# A nanobody for restriction endonuclease subunit S

Arginine and lysine side chains are well solvated, and a protein that covers them must compensate for the water it displaces. That was the problem posed by a site on restriction endonuclease subunit S from Lactobacillales, where basic residues lay among polar and nonpolar ones on a surface made mostly of loops.

Target sequence: MLYNNIIGTSDTQTEILNSIADIVMGQSPKSDTYNTSALGLPLLNGAADFRGTIAPTKWTSDSKKIVNSGSYIFGVRATIGLTTKVFDTYAIGRGTGSATAIRPYFDEFLYFVLEDLFDFYSKSASGTVYVNLSKKDFESYKFKLPDRDQIKKYHYAAKPIMELVHSKNDEITSLQTLRDILLPKLMSGEFSVSSYTTK

Starting nanobody (VHH): EVQLLESGGGEVQPGGSLRLSCAASGFTLDDYDMHWYRQAPGKQREWVSTIFEFGITKYASSVKGRFTISRDNAKNTLYLQMSSLRAEDTAVYYCAKDNDDPDADTRIDYWGQGTLVTVKP

All structures and binding effects here were computed, so they are plausible estimates rather than measurements. Numbering is sequential along each chain, and residues belong to the binder unless assigned to the target.

In the starting model, D33 and D98 formed salt bridges with target R77, E53 and D100 with target R94, and D103 with target K65 and K135. CDR2 lay against target A78. Each variant was made from the best design so far, called the reference, and compared with it.

## F52Y+I56D

In CDR2, F52 rested against target R77, A78 and V131, and I56 against target A78. According to the model, F52Y+I56D probably raised affinity, and it became the reference.

Y52 stayed against target R77 and A78, D56 still met target A78, and F54 gained contact with target K58. A hydroxyl and a carboxylate may have suited these basic surroundings, although neither formed a new polar contact.

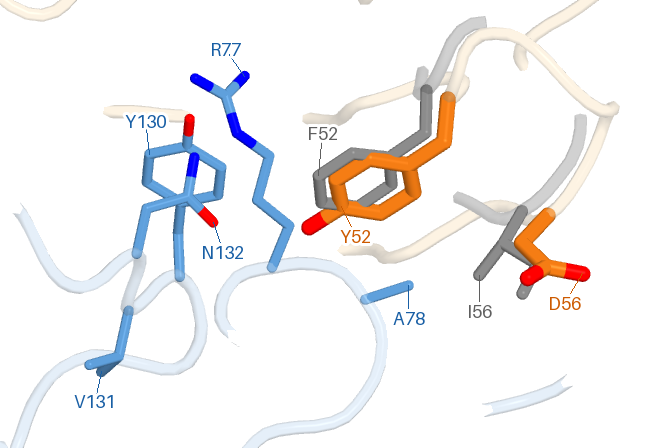
F52Y+I56D near target R77, A78 and V131, with old side chains gray, new ones orange and target residues blue. Dashes in these pictures mark polar contacts in a single prediction; only those that persist from model to model count as bonds in the text.

## Y52D+F54D

Aspartates replaced two CDR2 rings: Y52, which touched target R77 and A78, and F54, which touched target Y34, N45 and K58. The pair left the predicted hold far looser, and the reference stood.

No reliable binding geometry emerged. Short carboxylates presumably could not replace the lost packing surface, even near positive charges.

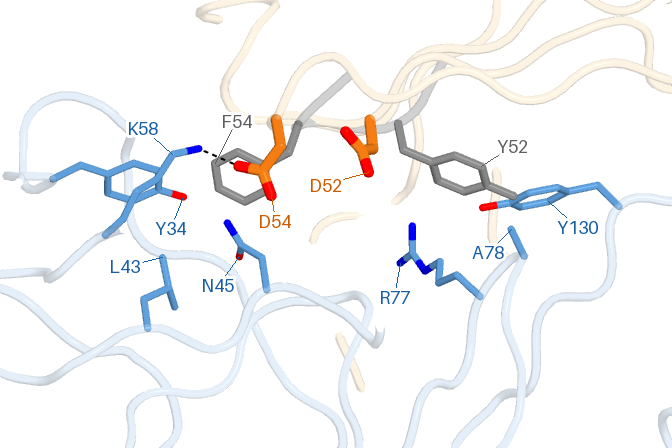
Y52D+F54D beside target Y34, N45, K58, R77 and A78.

## Y52N+F54I

The same rings, facing target R77 and N45 respectively, were exchanged for a small amide and a branched hydrocarbon. The computed binding outlook was strongly negative, and neither substitution was kept.

The model could not place this binder with confidence. Since no charge had been added, lost shape complementarity was a likelier cause, though the two positions could not be separated.

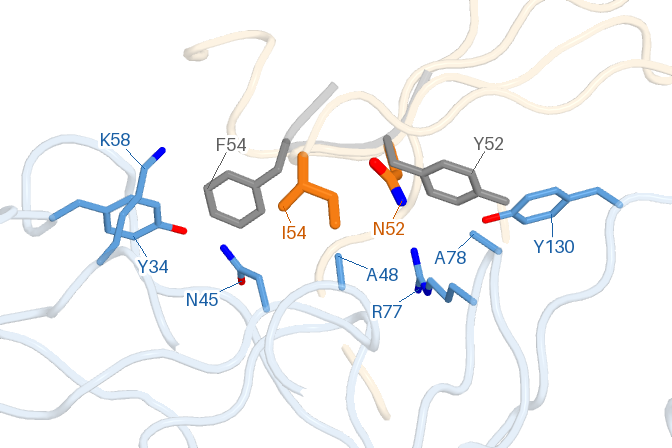
Y52N+F54I among target Y34, N45, R77 and A78.

## Y32W+K58F

Y32 in CDR1 only grazed target R94, whereas the binder's K58 in CDR2 lay against target A78 and hydrogen-bonded to its backbone. Y32W+K58F rendered the nanobody a much less potent binder in the prediction and was discarded.

The complex was too uncertain to interpret. Phenylalanine cannot donate lysine's side-chain hydrogen bond, which offered one explanation, and the bulk of tryptophan offered another.

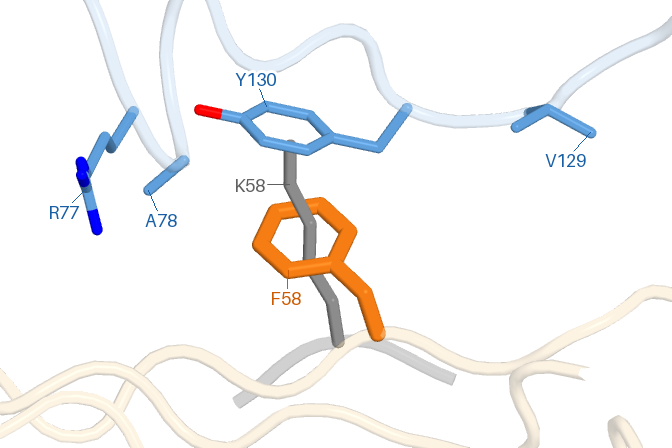
K58F with target R77, A78, V129 and Y130.

## P102S+R107K

In CDR3, P102 sat against target M25 and Q27. R107 touched target N132 and bonded to its backbone, but lay near the like charge of target R77. By the model's estimate, P102S+R107K probably lowered affinity, so the reference was unchanged.

S102 merely brushed target M25 and G26, and K107 found no lasting partner. The variant seemingly gave up proline's packing and arginine's hydrogen bond while retaining the positive charge.

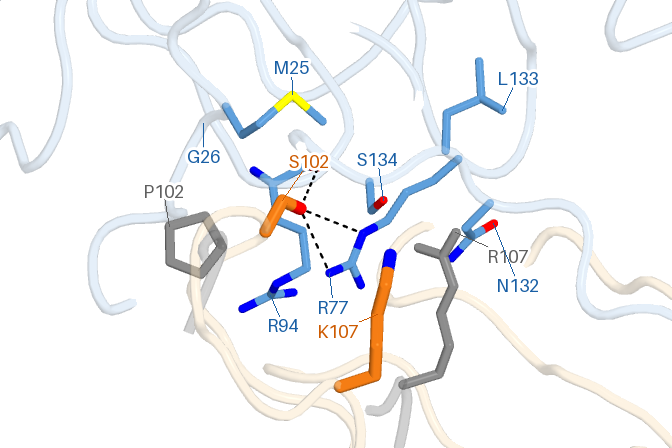
P102S+R107K near target M25, G26, R77 and N132.

## Y52D+N99S

Y52 covered target R77 and A78, while N99 in CDR3 scarcely reached target R77. Y52D+N99S left the modelled grip much looser than that of the reference and was dropped.

Again there was no dependable pose. Because N99 made so little contact, suspicion fell on losing the ring at 52, although serine might also have altered CDR3.

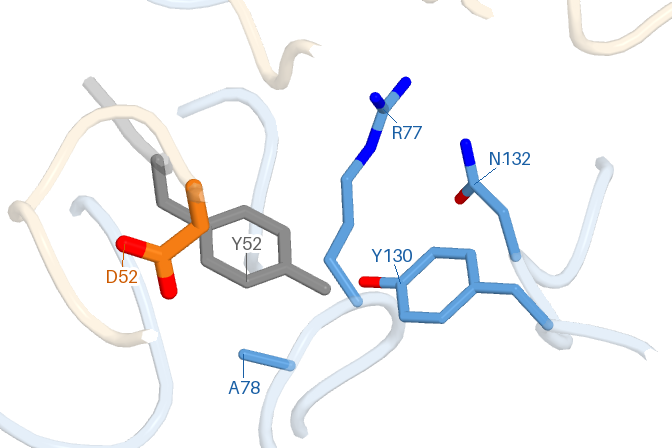
Y52D beside target R77, A78, Y130 and N132.

## Y32L+D98E

Y32 lay at the fringe of target R94, and D98 in CDR3 formed a salt bridge with target R77. The predicted outlook for Y32L+D98E was negative, and the reference remained.

L32 was equally peripheral, and E98 kept the bridge while adding packing. Elsewhere, hydrogen bonds from E53 to target Y34 and from D100 to target Q27 disappeared, suggesting that the pair had shifted the wider interface.

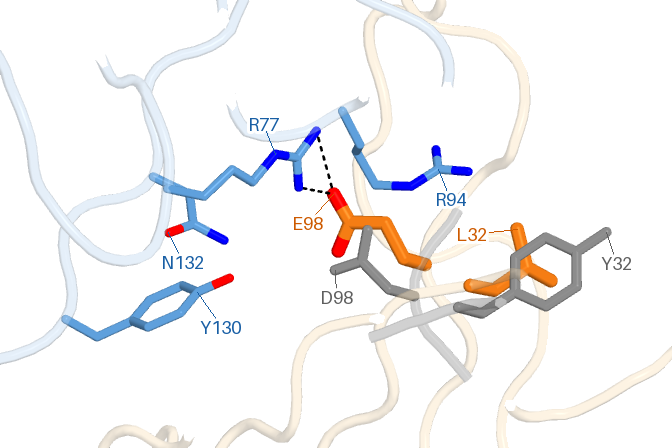
Y32L+D98E with target R77 and R94.

## F54V+R107L

F54 contacted target Y34, N45 and K58, and R107 bonded to target N132 while lying close to target R77. F54V+R107L rendered the binder far more potent in predicted binding, and this variant became the reference.

V54 touched only target N45, and L107 hardly reached target N132. However, framework W47 and CDR2 T50 now met target V131, and Y52 hydrogen-bonded to that residue's backbone. Less charge repulsion, less bulk or both may have let the binder settle more closely.

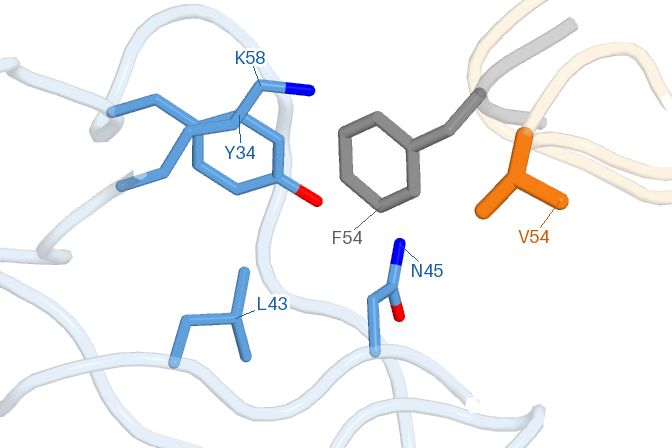
F54V beside target Y34, L43, N45 and K58.

## D100R+P102D

In CDR3, D100 hydrogen-bonded to target Q27 and paired with target R94, while P102 leaned on target M25 and Q27. The model indicated that D100R+P102D probably cut affinity sharply, and it was not retained.

R100 bonded to the backbone of target S28 and P29 but brought positive charge near target R94, which also lost its bridge to E53. D102 had no stable contact. Repulsion and lost packing plausibly outweighed the new bonds.

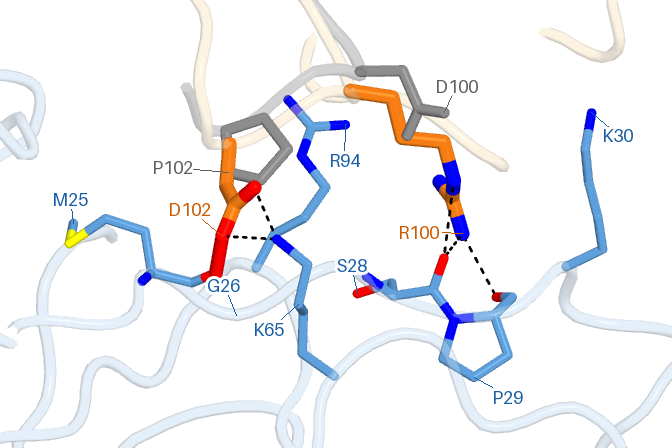
D100R+P102D among target M25, S28, P29 and R94.

## D56F+K58F

D56 touched target A78. The binder's K58 by now bonded to the backbone of target R77, A78 and Y130 and lay along target A78 and V129. D56F+K58F left the expected hold far weaker, and the reference stood.

No trustworthy pose was obtained. As with the earlier K58F variant, a ring may have left the target's backbone carbonyls without a donor, but that substitution was never tested alone.

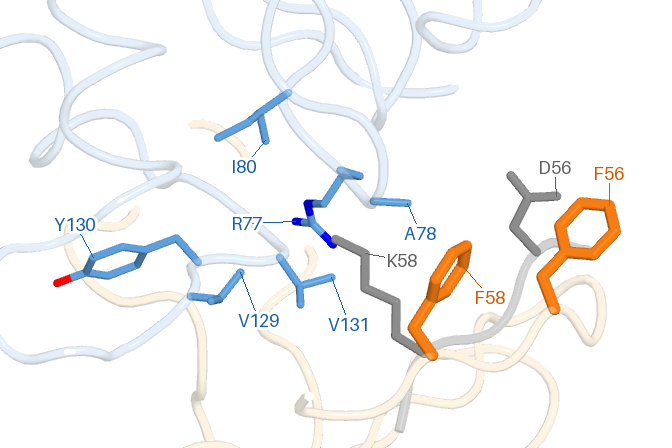
D56F+K58F near target R77, A78, V129 and Y130.

## D31Y+T50V

D31 in CDR1 hydrogen-bonded to target S31 and, through its backbone, to target R94, while T50 touched target V131. The computed outlook for D31Y+T50V was unfavorable, and it was set aside.

Y31 spread across target S28 through S31, adding bonds to the target backbone, and V50 preserved threonine's contact. Yet E53 lost its bonds to target S28 and Y34. The new ring may have gained its contacts at the expense of an existing polar network.

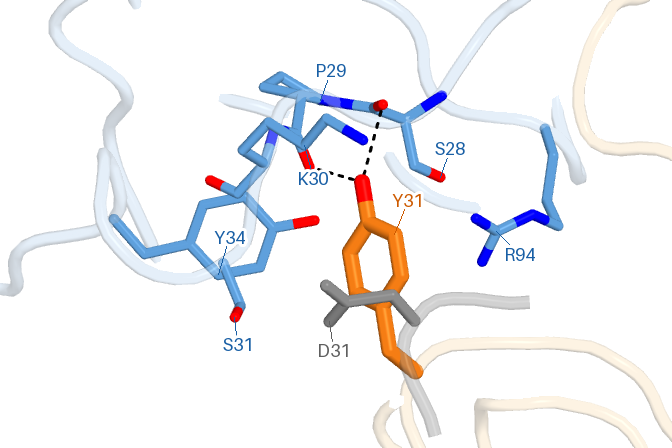
D31Y with target S28, P29, K30 and S31.

## V54F+P102N

V54 rested on target N45, and P102 on target M25 and Q27. V54F+P102N rendered binding far less potent in the model, so valine and proline stayed.

The restored F54 reached only target N45. N102 touched target M25 and bonded to target R77 and the backbone of target G26 and R94, while D100 lost its backbone bond to target Q27. These contacts did not explain so large a decline, which might have reflected renewed bulk or a more flexible CDR3.

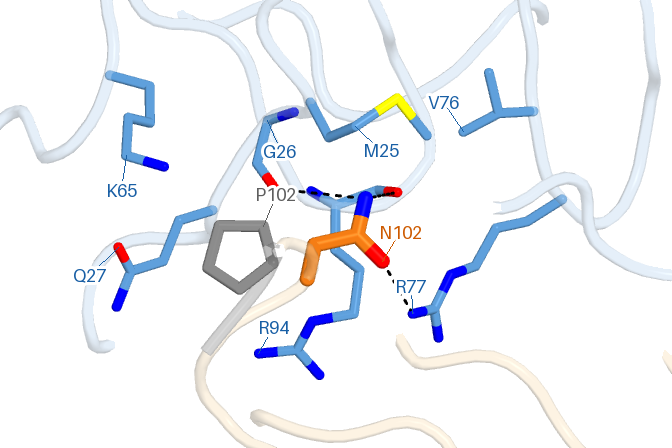
P102N among target M25, G26, Q27, R77 and R94.

## Y52F+E53I

Y52 bonded to the backbone of target V131. Its neighbor E53 hydrogen-bonded to target S28, Y34 and N45 and paired with target R94. As modelled, Y52F+E53I probably reduced affinity, and the reference was kept.

F52 still covered target R77 and A78 but lacked the hydrogen bond, and I53 only skimmed target S28, N45 and R94. Target R94 also exchanged D100 for D98 as a partner. Stripping polar groups from well-matched positions was the likely cost.

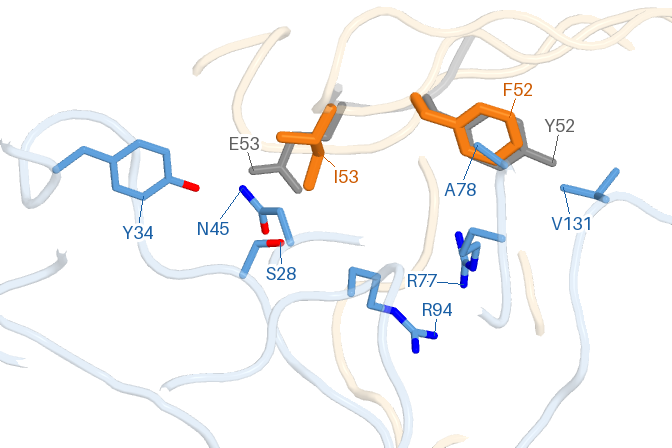
Y52F+E53I near target S28, Y34, N45, R94 and V131.

## D100E+T106D

D100 engaged target Q27 and R94, whereas T106, also in CDR3, had no persistent contact. The predicted outlook for D100E+T106D was positive, and it became the reference.

E100 formed a salt bridge with target K30 instead, and D106 remained without a steady partner. L107 gained contact with target V131, while D103 settled against target K135 and lost its bridge to target K65. Glutamate's longer reach or the extra negative charge near a basic surface could have helped.

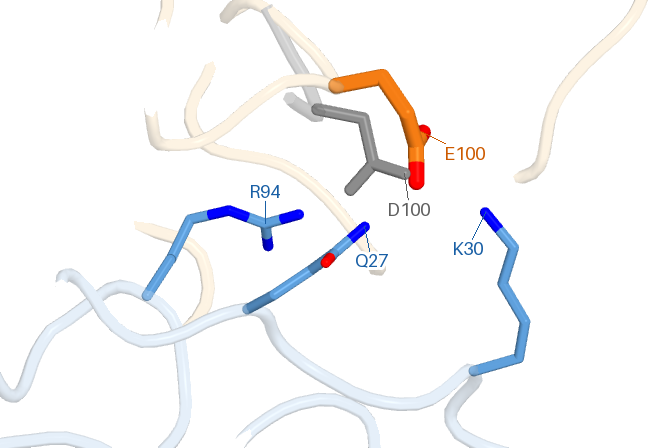
D100E with target Q27, K30 and R94.

## Y52F+D56I

This pair restored the starting residues where Y52 touched target R77 and A78 and bonded to target V131, and where D56 touched target A78. It left the computed hold far looser and was not adopted.

Both replacements kept their packing, but the bond to target V131 vanished, as did the bond from the binder's K58 to target R77. Together with the earlier forward change, this suggested that the hydroxyl, the carboxylate or both supplied something that packing alone could not.

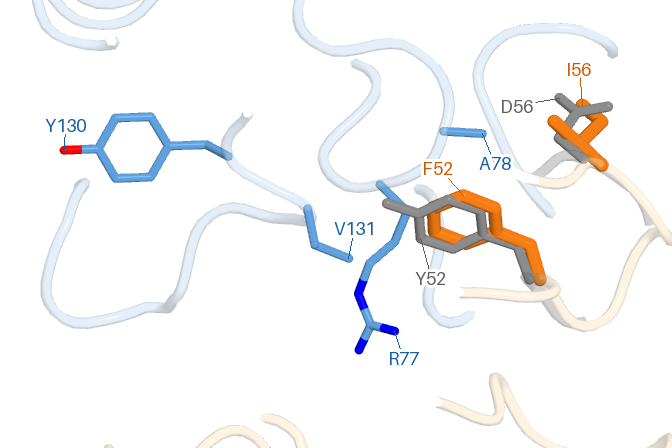
Y52F+D56I beside target R77, A78, Y130 and V131.

## The resulting design

The best design carried F52Y+F54V+I56D+D100E+T106D+R107L and was predicted to bind far better than the starting nanobody, with a confidently modelled interface.

Final sequence: EVQLLESGGGEVQPGGSLRLSCAASGFTLDDYDMHWYRQAPGKQREWVSTIYEVGDTKYASSVKGRFTISRDNAKNTLYLQMSSLRAEDTAVYYCAKDNEDPDADDLIDYWGQGTLVTVKP

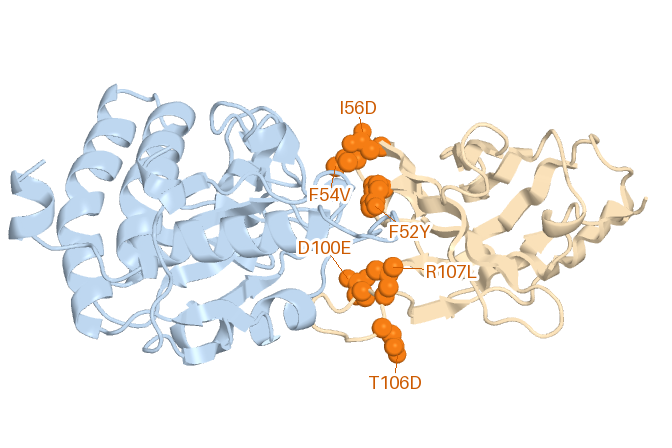
The whole final complex, with the target pale blue, the binder pale orange and side chains that differ from the start as orange spheres.

The predictions favored an acidic binding face, with D33 and D98 opposite target R77, E53 opposite target R94, E100 opposite target K30 and D103 opposite target K135. In CDR2 they favored tyrosine at 52 and lysine at 58, each combining packing with hydrogen bonding to the target backbone, and glutamate at 53 for its polar network. W47, T50 and L107 gathered around target V131, and proline at 102 covered target M25 and Q27. Valine at 54, leucine at 107 and aspartates at 56 and 106 also featured in the gains, though only as members of pairs.

The changes to avoid, by these predictions, were removing the ring at 52 or the proline at 102, placing hydrophobic side chains at 53 or 58, and bringing positive CDR3 side chains near target R77 or R94. Added contacts alone were a poor guide, since the favored designs combined complementary charge with an intact set of CDR2 hydrogen bonds.